The DUF2293 domain-containing protein poses an awkward chemical problem: its largely helical site is crowded with arginines, with histidines and small alanines nearby. Arginine offers both a positive tip and a long stem to pack against, but it is flexible and well hydrated, so a binder has to compete with water for it.

The target sequence is: MSEESLVVSPTADPRLVRLPDGRTASPPKGWALLPPGDPGMTRRVKAAGPSWTVIEQKGRKKFSKGVWAPAAHIEAAKAELEVERADPAYARRREQDAARRVKKQDAYVHDFADSVFRLLRFSRTFHARAIELAAAVTAHATPVGSGTVARTERIPVEQRAEAAVIAWMRHQTTAYDDMKVARVKGARREVRRELAEISRAVLELHRRDVPHGVASCPLCSALARLPA

The starting design, a 79-residue minibinder that meets the site with two helices, is: MKEKIREQREEYRKKAEEQLDKFDETEEEFLRQLKEAKKAGDKEKYKEIKKRYDAFHNELANFEYMLVKKESEFEKLLQ

This is the structural model for those sequences.
């Protein structure tokens, strides 16, 4: 029996491996294969004693094909994990972590909507429109998921708010998604730039309290089309 | 000092242009896929592609905002 942990390669026979010195060998008596895919099991089994980690190299990438280890160590690790994962404290910690992530996301969403509303600076006449727009922009710009939290820590929410408004308006108040744009380098970028200036002019009407009808304003029309 | 800053701005603009070209190519592919799904009447496929398209546009909006901010920084340094 080997008292040394090894990294080995698979062979055509699943019960045989290629050792680092090139020899083909069977695992020691009393060893079993722990399949890949459970890092908690793998860590515990490797810590319990010598093991043979089966690595298959395909090109520059390495793939784990499992770990040969004493069967007793695998059984002990399995029993330990079953007890640990059944512990109410473990379940409670997972629930607390999930609740904390939800609370953190909700606070971010609220801050983003407030930032949009403040940056719009709509007149009192258009206050309801600003609330609607801030909500719509926020829903579009803050997709569900952990990646959103990481990005918000890198870019302050206030710095993103105008870009989010302009992007929302491009897709909701213009024909951008249906436009035929020449396949010339930079043409689509220029279209986005031009539409942004049009959108900024529309926002300015609401800041300057310029009267207009719902049907004649692309922003008010788009907001009226939102689901209740 | 200012000549070095102008050189840095030009290098930044070149790299930004390359990235914008990649965004443009990605957007054209999304629009092609959305058009095909709509023509085929495949509502579930259209919905799935639309989710990825919306996420793509959030990423593009963030990138374009960073470009505007970076240009503002260069303008301040060159005054």
């Amino acid at each position: 029996m080997s008292e040394e942990s090894l990294v080995v390669s698979p062979t055509a026979d699943p019960r045989l491996v290629r050792l680092p010195d090139g020899r083909t060998a069977s695992p020691p008596k009393g060893w079993a294969l722990l399949p890949p895919g459970d890092p908690g099991m793998t860590r515990r089994v490797k810590a319990a004693g010598p093991s043979w980690t089966v690595i298959e190299q395909k090109g520059r990438k390495k793939f784990s094909k499992g770990v040969w280890a004493p069967a007793a160590h695998i059984e002990a690790a399995k029993a330990e994990l079953e007890v640990e994962r059944a512990d109410p404290a473990y379940a409670r910690r997972r629930e607390q972590d999930a609740a904390r992530r939800v609370k953190k996301q909700d606070a971010y969403v609220h801050d983003f909507a407030d930032s949009v509303f403040r940056l719009l600076r709509f007149s009192r006449t258009f206050h309801a429109r600003a609330i609607e727009l801030a909500a719509a922009v926020t829903a579009h710009a803050t997709p569900v998921g952990s990646g959103t939290v990481a990005r918000t820590e890198r870019i302050p929410v206030e710095q993103r708010a105008e870009a989010a408004v302009i992007a929302w308006m491009r897709h909701q108040t213009t024909a951008y998604d249906d436009m035929k744009v020449a396949r010339v380098k930079g043409a689509r970028r220029e279209v986005r730039r031009e539409l942004a200036e049009i959108s900024r002019a529309v926002l300015e009407l609401h800041r300057r309290d310029v009267p207009h009808g719902v049907a004649s304003c692309p922003l008010c029309s788009a907001l009226a089309r939102l689901p209740a | 000092m200012k000549e070095k800053i102008r050189e840095q701005r030009e290098e930044y603009r070149k790299k930004a242009e390359e990235q914008l070209d990649k965004f443009d190519e990605t957007e054209e592919e999304f629009l092609r896929q959305l058009k095909e799904a709509k023509k085929a009447g495949d509502k579930e496929k259209y919905k799935e592609i639309k989710k990825r398209y919306d996420a793509f546009h959030n990423e593009l909006a963030n990138f374009e905002y960073m470009l505007v901010k970076k240009e503002s920084e260069f303008e301040k340094l060159l005054q």

All structures and binding outcomes here are computational estimates, and none has been measured. Substitutions are always in the binder, and residues numbered 140 or higher belong to the target. Each variant is built on and compared with the reference, the best design so far.

The first variant makes A61L in the second helix, where the alanine rests against the target's A163. It is predicted to bind more weakly than the starting design. No reliable arrangement of the complex emerges, so the contacts cannot be read, though leucine may need more room than this spot offers. A61 stays.

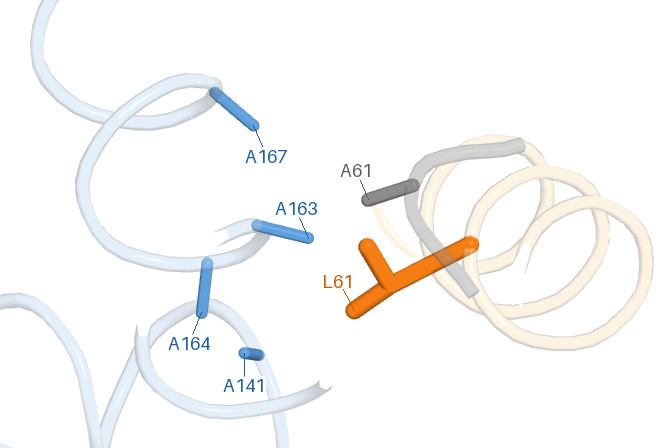
A61L, with the old side chain in gray, the new one in orange and target residues A141, A163, A164 and A167 in blue. These views use one predicted model apiece and draw its polar contacts as dashes; the description keeps to bonds found in a majority of the models.

E27D shortens a first-helix glutamate that hydrogen-bonds to Y176, lies against Y176 and R188, and forms a salt bridge with R192. This variant is predicted to bind far more tightly and becomes the reference. Aspartate keeps all those contacts. Nearby, D24 now touches R188 and E28 pairs with R183, while the links from E17 to R189 and Y53 to D177 disappear. The shorter acid may let the helix settle better, but its own contacts do not explain so large a gain.

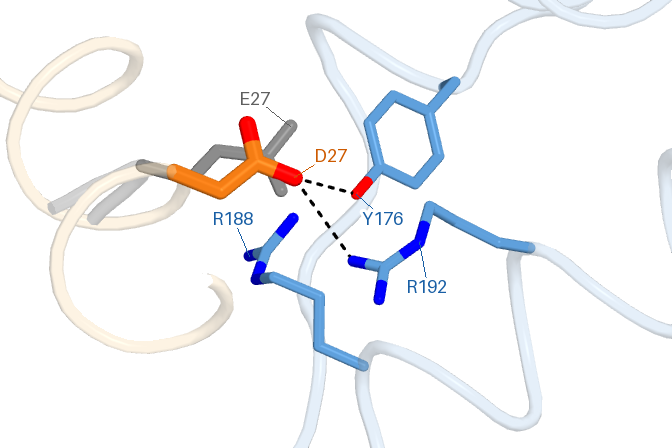
E27D beside target residues Y176, R188 and R192.

N58V replaces an asparagine that hydrogen-bonds to the backbone of H140. The prediction is weaker binding, so N58 remains. Valine only grazes H140 and A141, and D24 and D27 lose some packing. Giving up a hydrogen bond without gaining a close fit is a plausible cost.

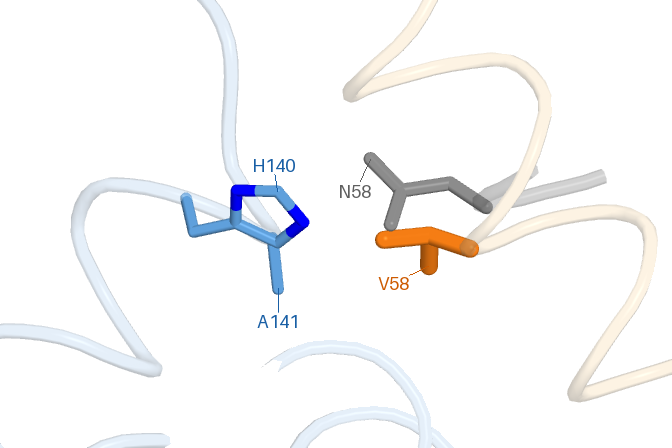
N58V near the target's H140 and A141.

The next variant combines L20E, K35N and Y65D. In the reference, L20 leans on R189, K35 brushes D177, and Y65 touches I155 and Q159, hydrogen-bonding to the latter. Predicted binding is about the same, and none is kept. E20 adds a salt bridge to R189, N35 has no lasting contact, and D65 scarcely reaches Q159 and A163. Gains and losses may cancel, but they cannot be separated here.

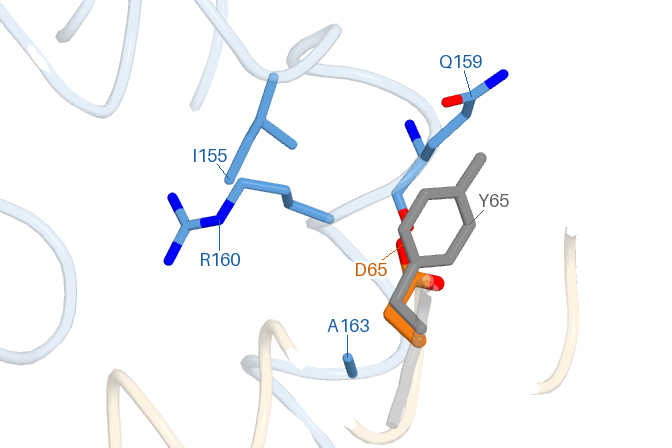
Y65D with target residues I155, Q159, R160 and A163.

Y65I changes only that tyrosine, with its contacts to I155 and Q159. The variant is predicted to bind about as tightly as the reference, which stands. Isoleucine lies against Q159 and A163, and this nonpolar contact may make up for the lost ring and hydrogen bond.

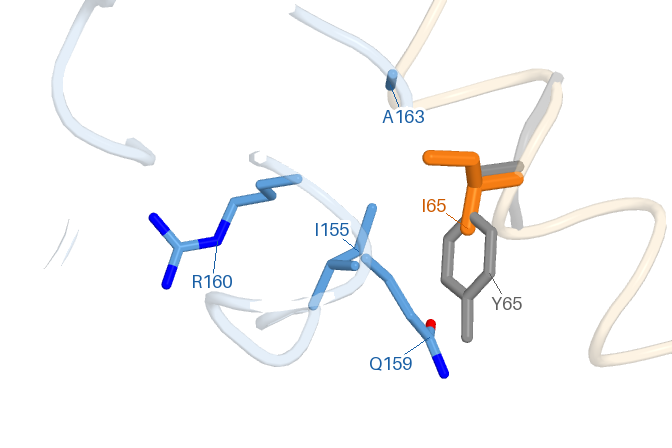
Y65I near the target's I155, Q159 and A163, with the old binder laid onto the new pose.

L60Y puts an aromatic ring where leucine sits against R192. Binding is predicted to be much weaker, and L60 stays. The binder cannot be placed with confidence, so crowding by the larger, stiffer side chain is only a guess.

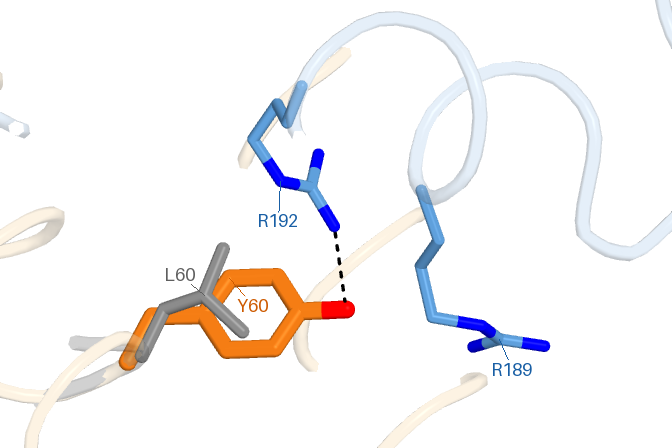
L60Y beside target residues R189 and R192.

D54N, H57S and S72E arrive together. D54 touches H140, H57 hydrogen-bonds to H140 and contacts both it and H171, and S72 has no regular partner on the target. The combination is predicted to bind more tightly, and all three enter the reference. N54 now supplies the hydrogen bond to H140, S57 makes one to H171, and E72 remains unengaged. D27 also switches its salt bridge from R192 to R188. Giving each target histidine its own polar partner may help, though no single substitution can take the credit.

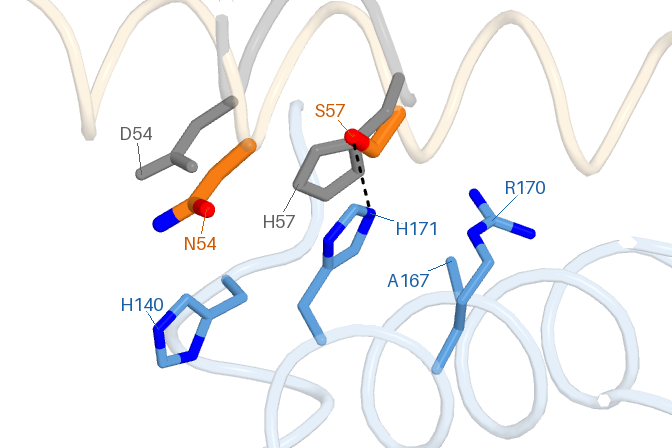
H57S and D54N with target residues H140, A167, R170 and H171.

E64Y replaces a glutamate that forms a salt bridge with R192. The variant is predicted to bind far more weakly and is dropped. Tyrosine still hydrogen-bonds to R192, and D27 and E28 gain salt bridges, but a neutral hydroxyl is probably a poor stand-in for a negative charge at this position.

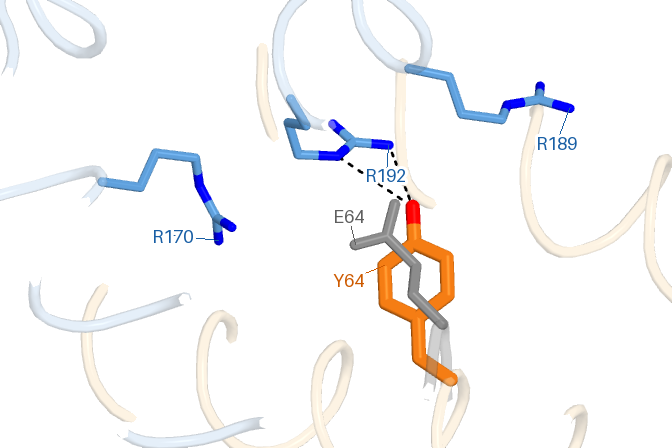
E64Y near the target's R170, R189 and R192.

D27E restores the original glutamate, where aspartate now hydrogen-bonds to Y176, rests against it and pairs with R188. Predicted binding weakens sharply, so D27 is retained. Glutamate keeps hold of Y176 but pairs with R192, merely lying along R188. Since the charge is unchanged, and both directions of this swap favor aspartate, side-chain length seems to be what matters.

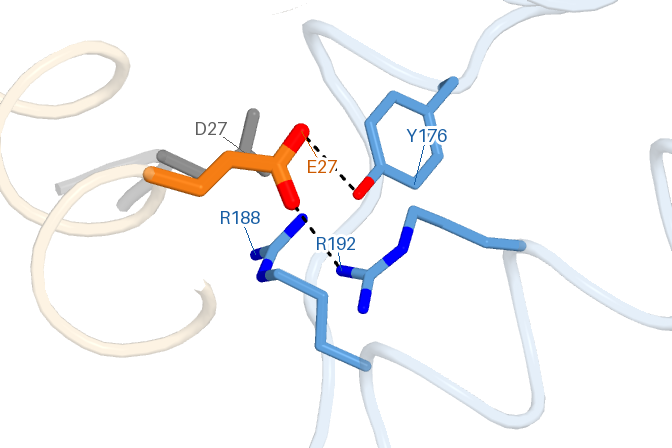
D27E with target residues Y176, R188 and R192.

A61R introduces a long, positive side chain at the alanine facing A163. It is predicted to bind more weakly and is set aside. Arginine pairs with E162 and touches A163 and I166, but it also approaches the positive R200, and N58 loses its bond to the H140 backbone. Repulsion may contribute, although bulk is the simpler explanation for both this result and that of leucine.

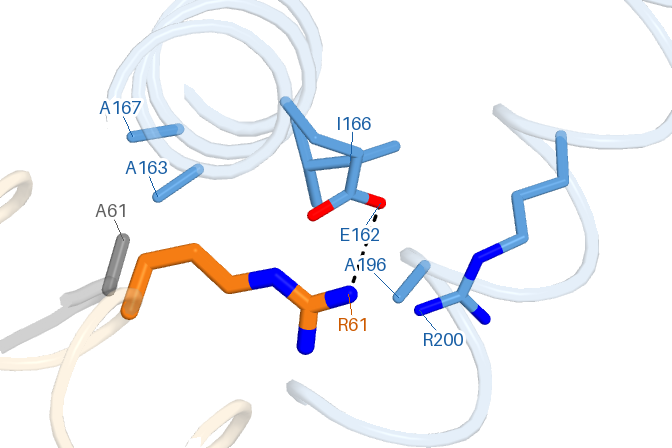
A61R among target residues E162, A163, I166 and R200.

Y65I is tried on the current reference, whose tyrosine lies against Q159 and E162. This time the variant is predicted to bind more tightly, and it becomes the reference. Isoleucine keeps both partners and adds A163. Meanwhile N62 gains a backbone hydrogen bond with Q159 and contact with A163, and E64 settles against R192. The tyrosine no longer has a hydrogen bond to give up, which may be why the same substitution fares differently in this background.

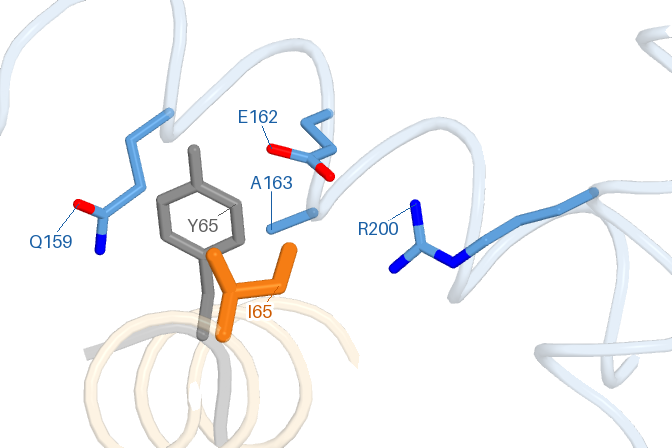
Y65I with target residues Q159, E162, A163 and R200.

D27Y exchanges the aspartate that engages Y176 and R188 for a large, neutral residue. Much weaker binding is predicted, and D27 stays. Tyrosine touches both partners and hydrogen-bonds to D177, but the salt bridge to R188 is gone, as are those from D21 and D24 to R189. The ring probably disturbs charge pairing along the helix.

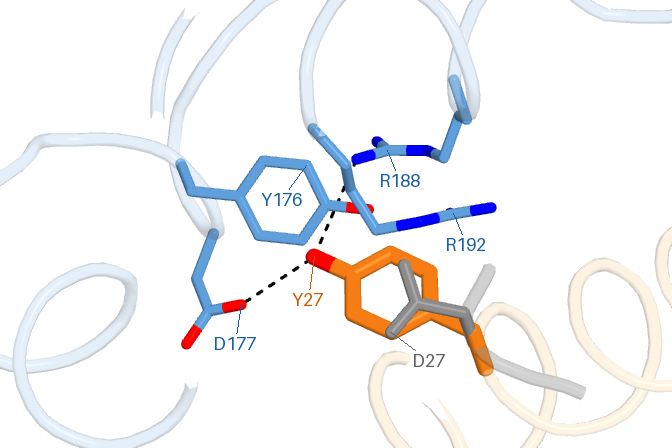
D27Y beside the target's Y176, D177, R188 and R192.

A55V enlarges an alanine with no consistent target contact. Predicted binding is essentially unchanged, and so the reference holds. Valine reaches P143, a contact apparently too peripheral to matter.

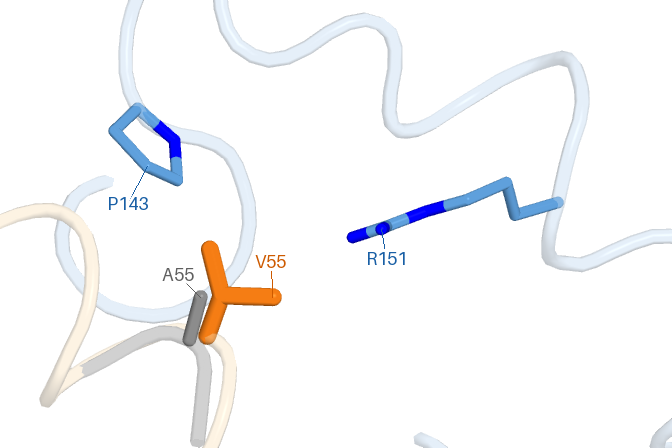
A55V near target residues P143 and R151.

Another variant joins L20F, K38R and K50R. Beforehand, L20 touches R189, K38 has no stable partner on the target, and K50 pairs with D177. The trio is predicted to bind more weakly and is not carried forward. F20 and R50 preserve the old contacts and R38 adds a salt bridge to D178, while E64 loses its packing against R192. These contacts identify no clear culprit, and they show that an extra salt bridge guarantees little.

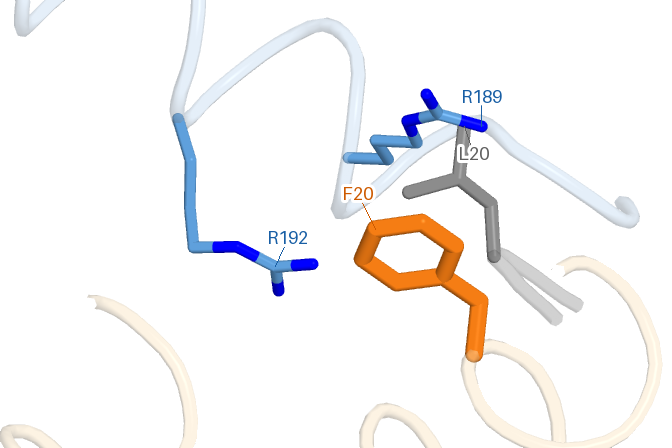
L20F beside target residues R189 and R192.

N58V returns, now replacing an asparagine that simply rests on A141. The variant is predicted to bind about equally well and is not adopted. Valine fits against A141, A163 and A164, while the hydrogen bonds of S57 and N62 rearrange. Unlike before, there is no bond to H140 to lose and valine finds packing, which may account for the milder outcome.

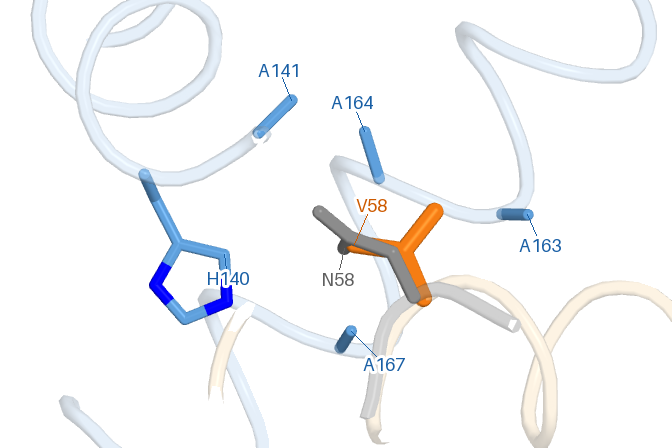
N58V with the target's H140, A141, A163 and A164.

E59D shortens a glutamate that makes no persistent contact with the target. Predicted binding hardly moves, and E59 remains. Aspartate is equally unengaged, so its length probably matters little here.

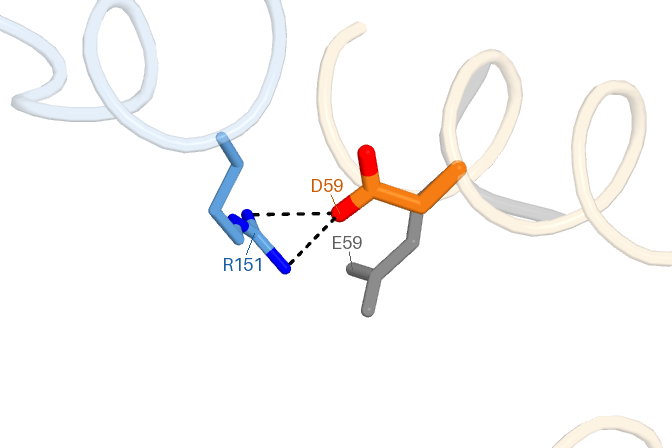
E59D and target residue R151.

The best design overall carries E27D, D54N, H57S, Y65I and S72E. It is predicted to bind far more tightly than the start, with a confidently modelled interface.

Its sequence is: MKEKIREQREEYRKKAEEQLDKFDETDEEFLRQLKEAKKAGDKEKYKEIKKRYNAFSNELANFEIMLVKKEEEFEKLLQ

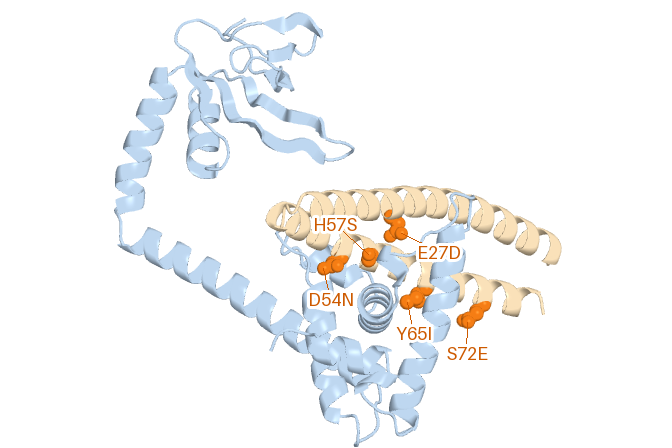
The final complex, with the target in pale blue, the binder in pale orange and side chains that differ from the start as orange spheres.

The predictions favor a binder whose first helix lays acids at 17, 21, 24 and 27 along the target's K185, R188, R189 and R192. Position 27 does best as a short aspartate, engaging Y176 and R188. On the second helix, they favor leucine at 60 and glutamate at 64 against R192, a small alanine at 61 facing A163 and, in the final background, isoleucine at 65. Neutral polar residues at 54 and 57 appear to suit H140 and H171, though they are tested only together and alongside S72E. The changes tried at 55 and 59 make little difference. What the predictions discourage is extra bulk at 60 or 61, a longer side chain at 27, and trading the charge at 27 or 64 for an aromatic ring.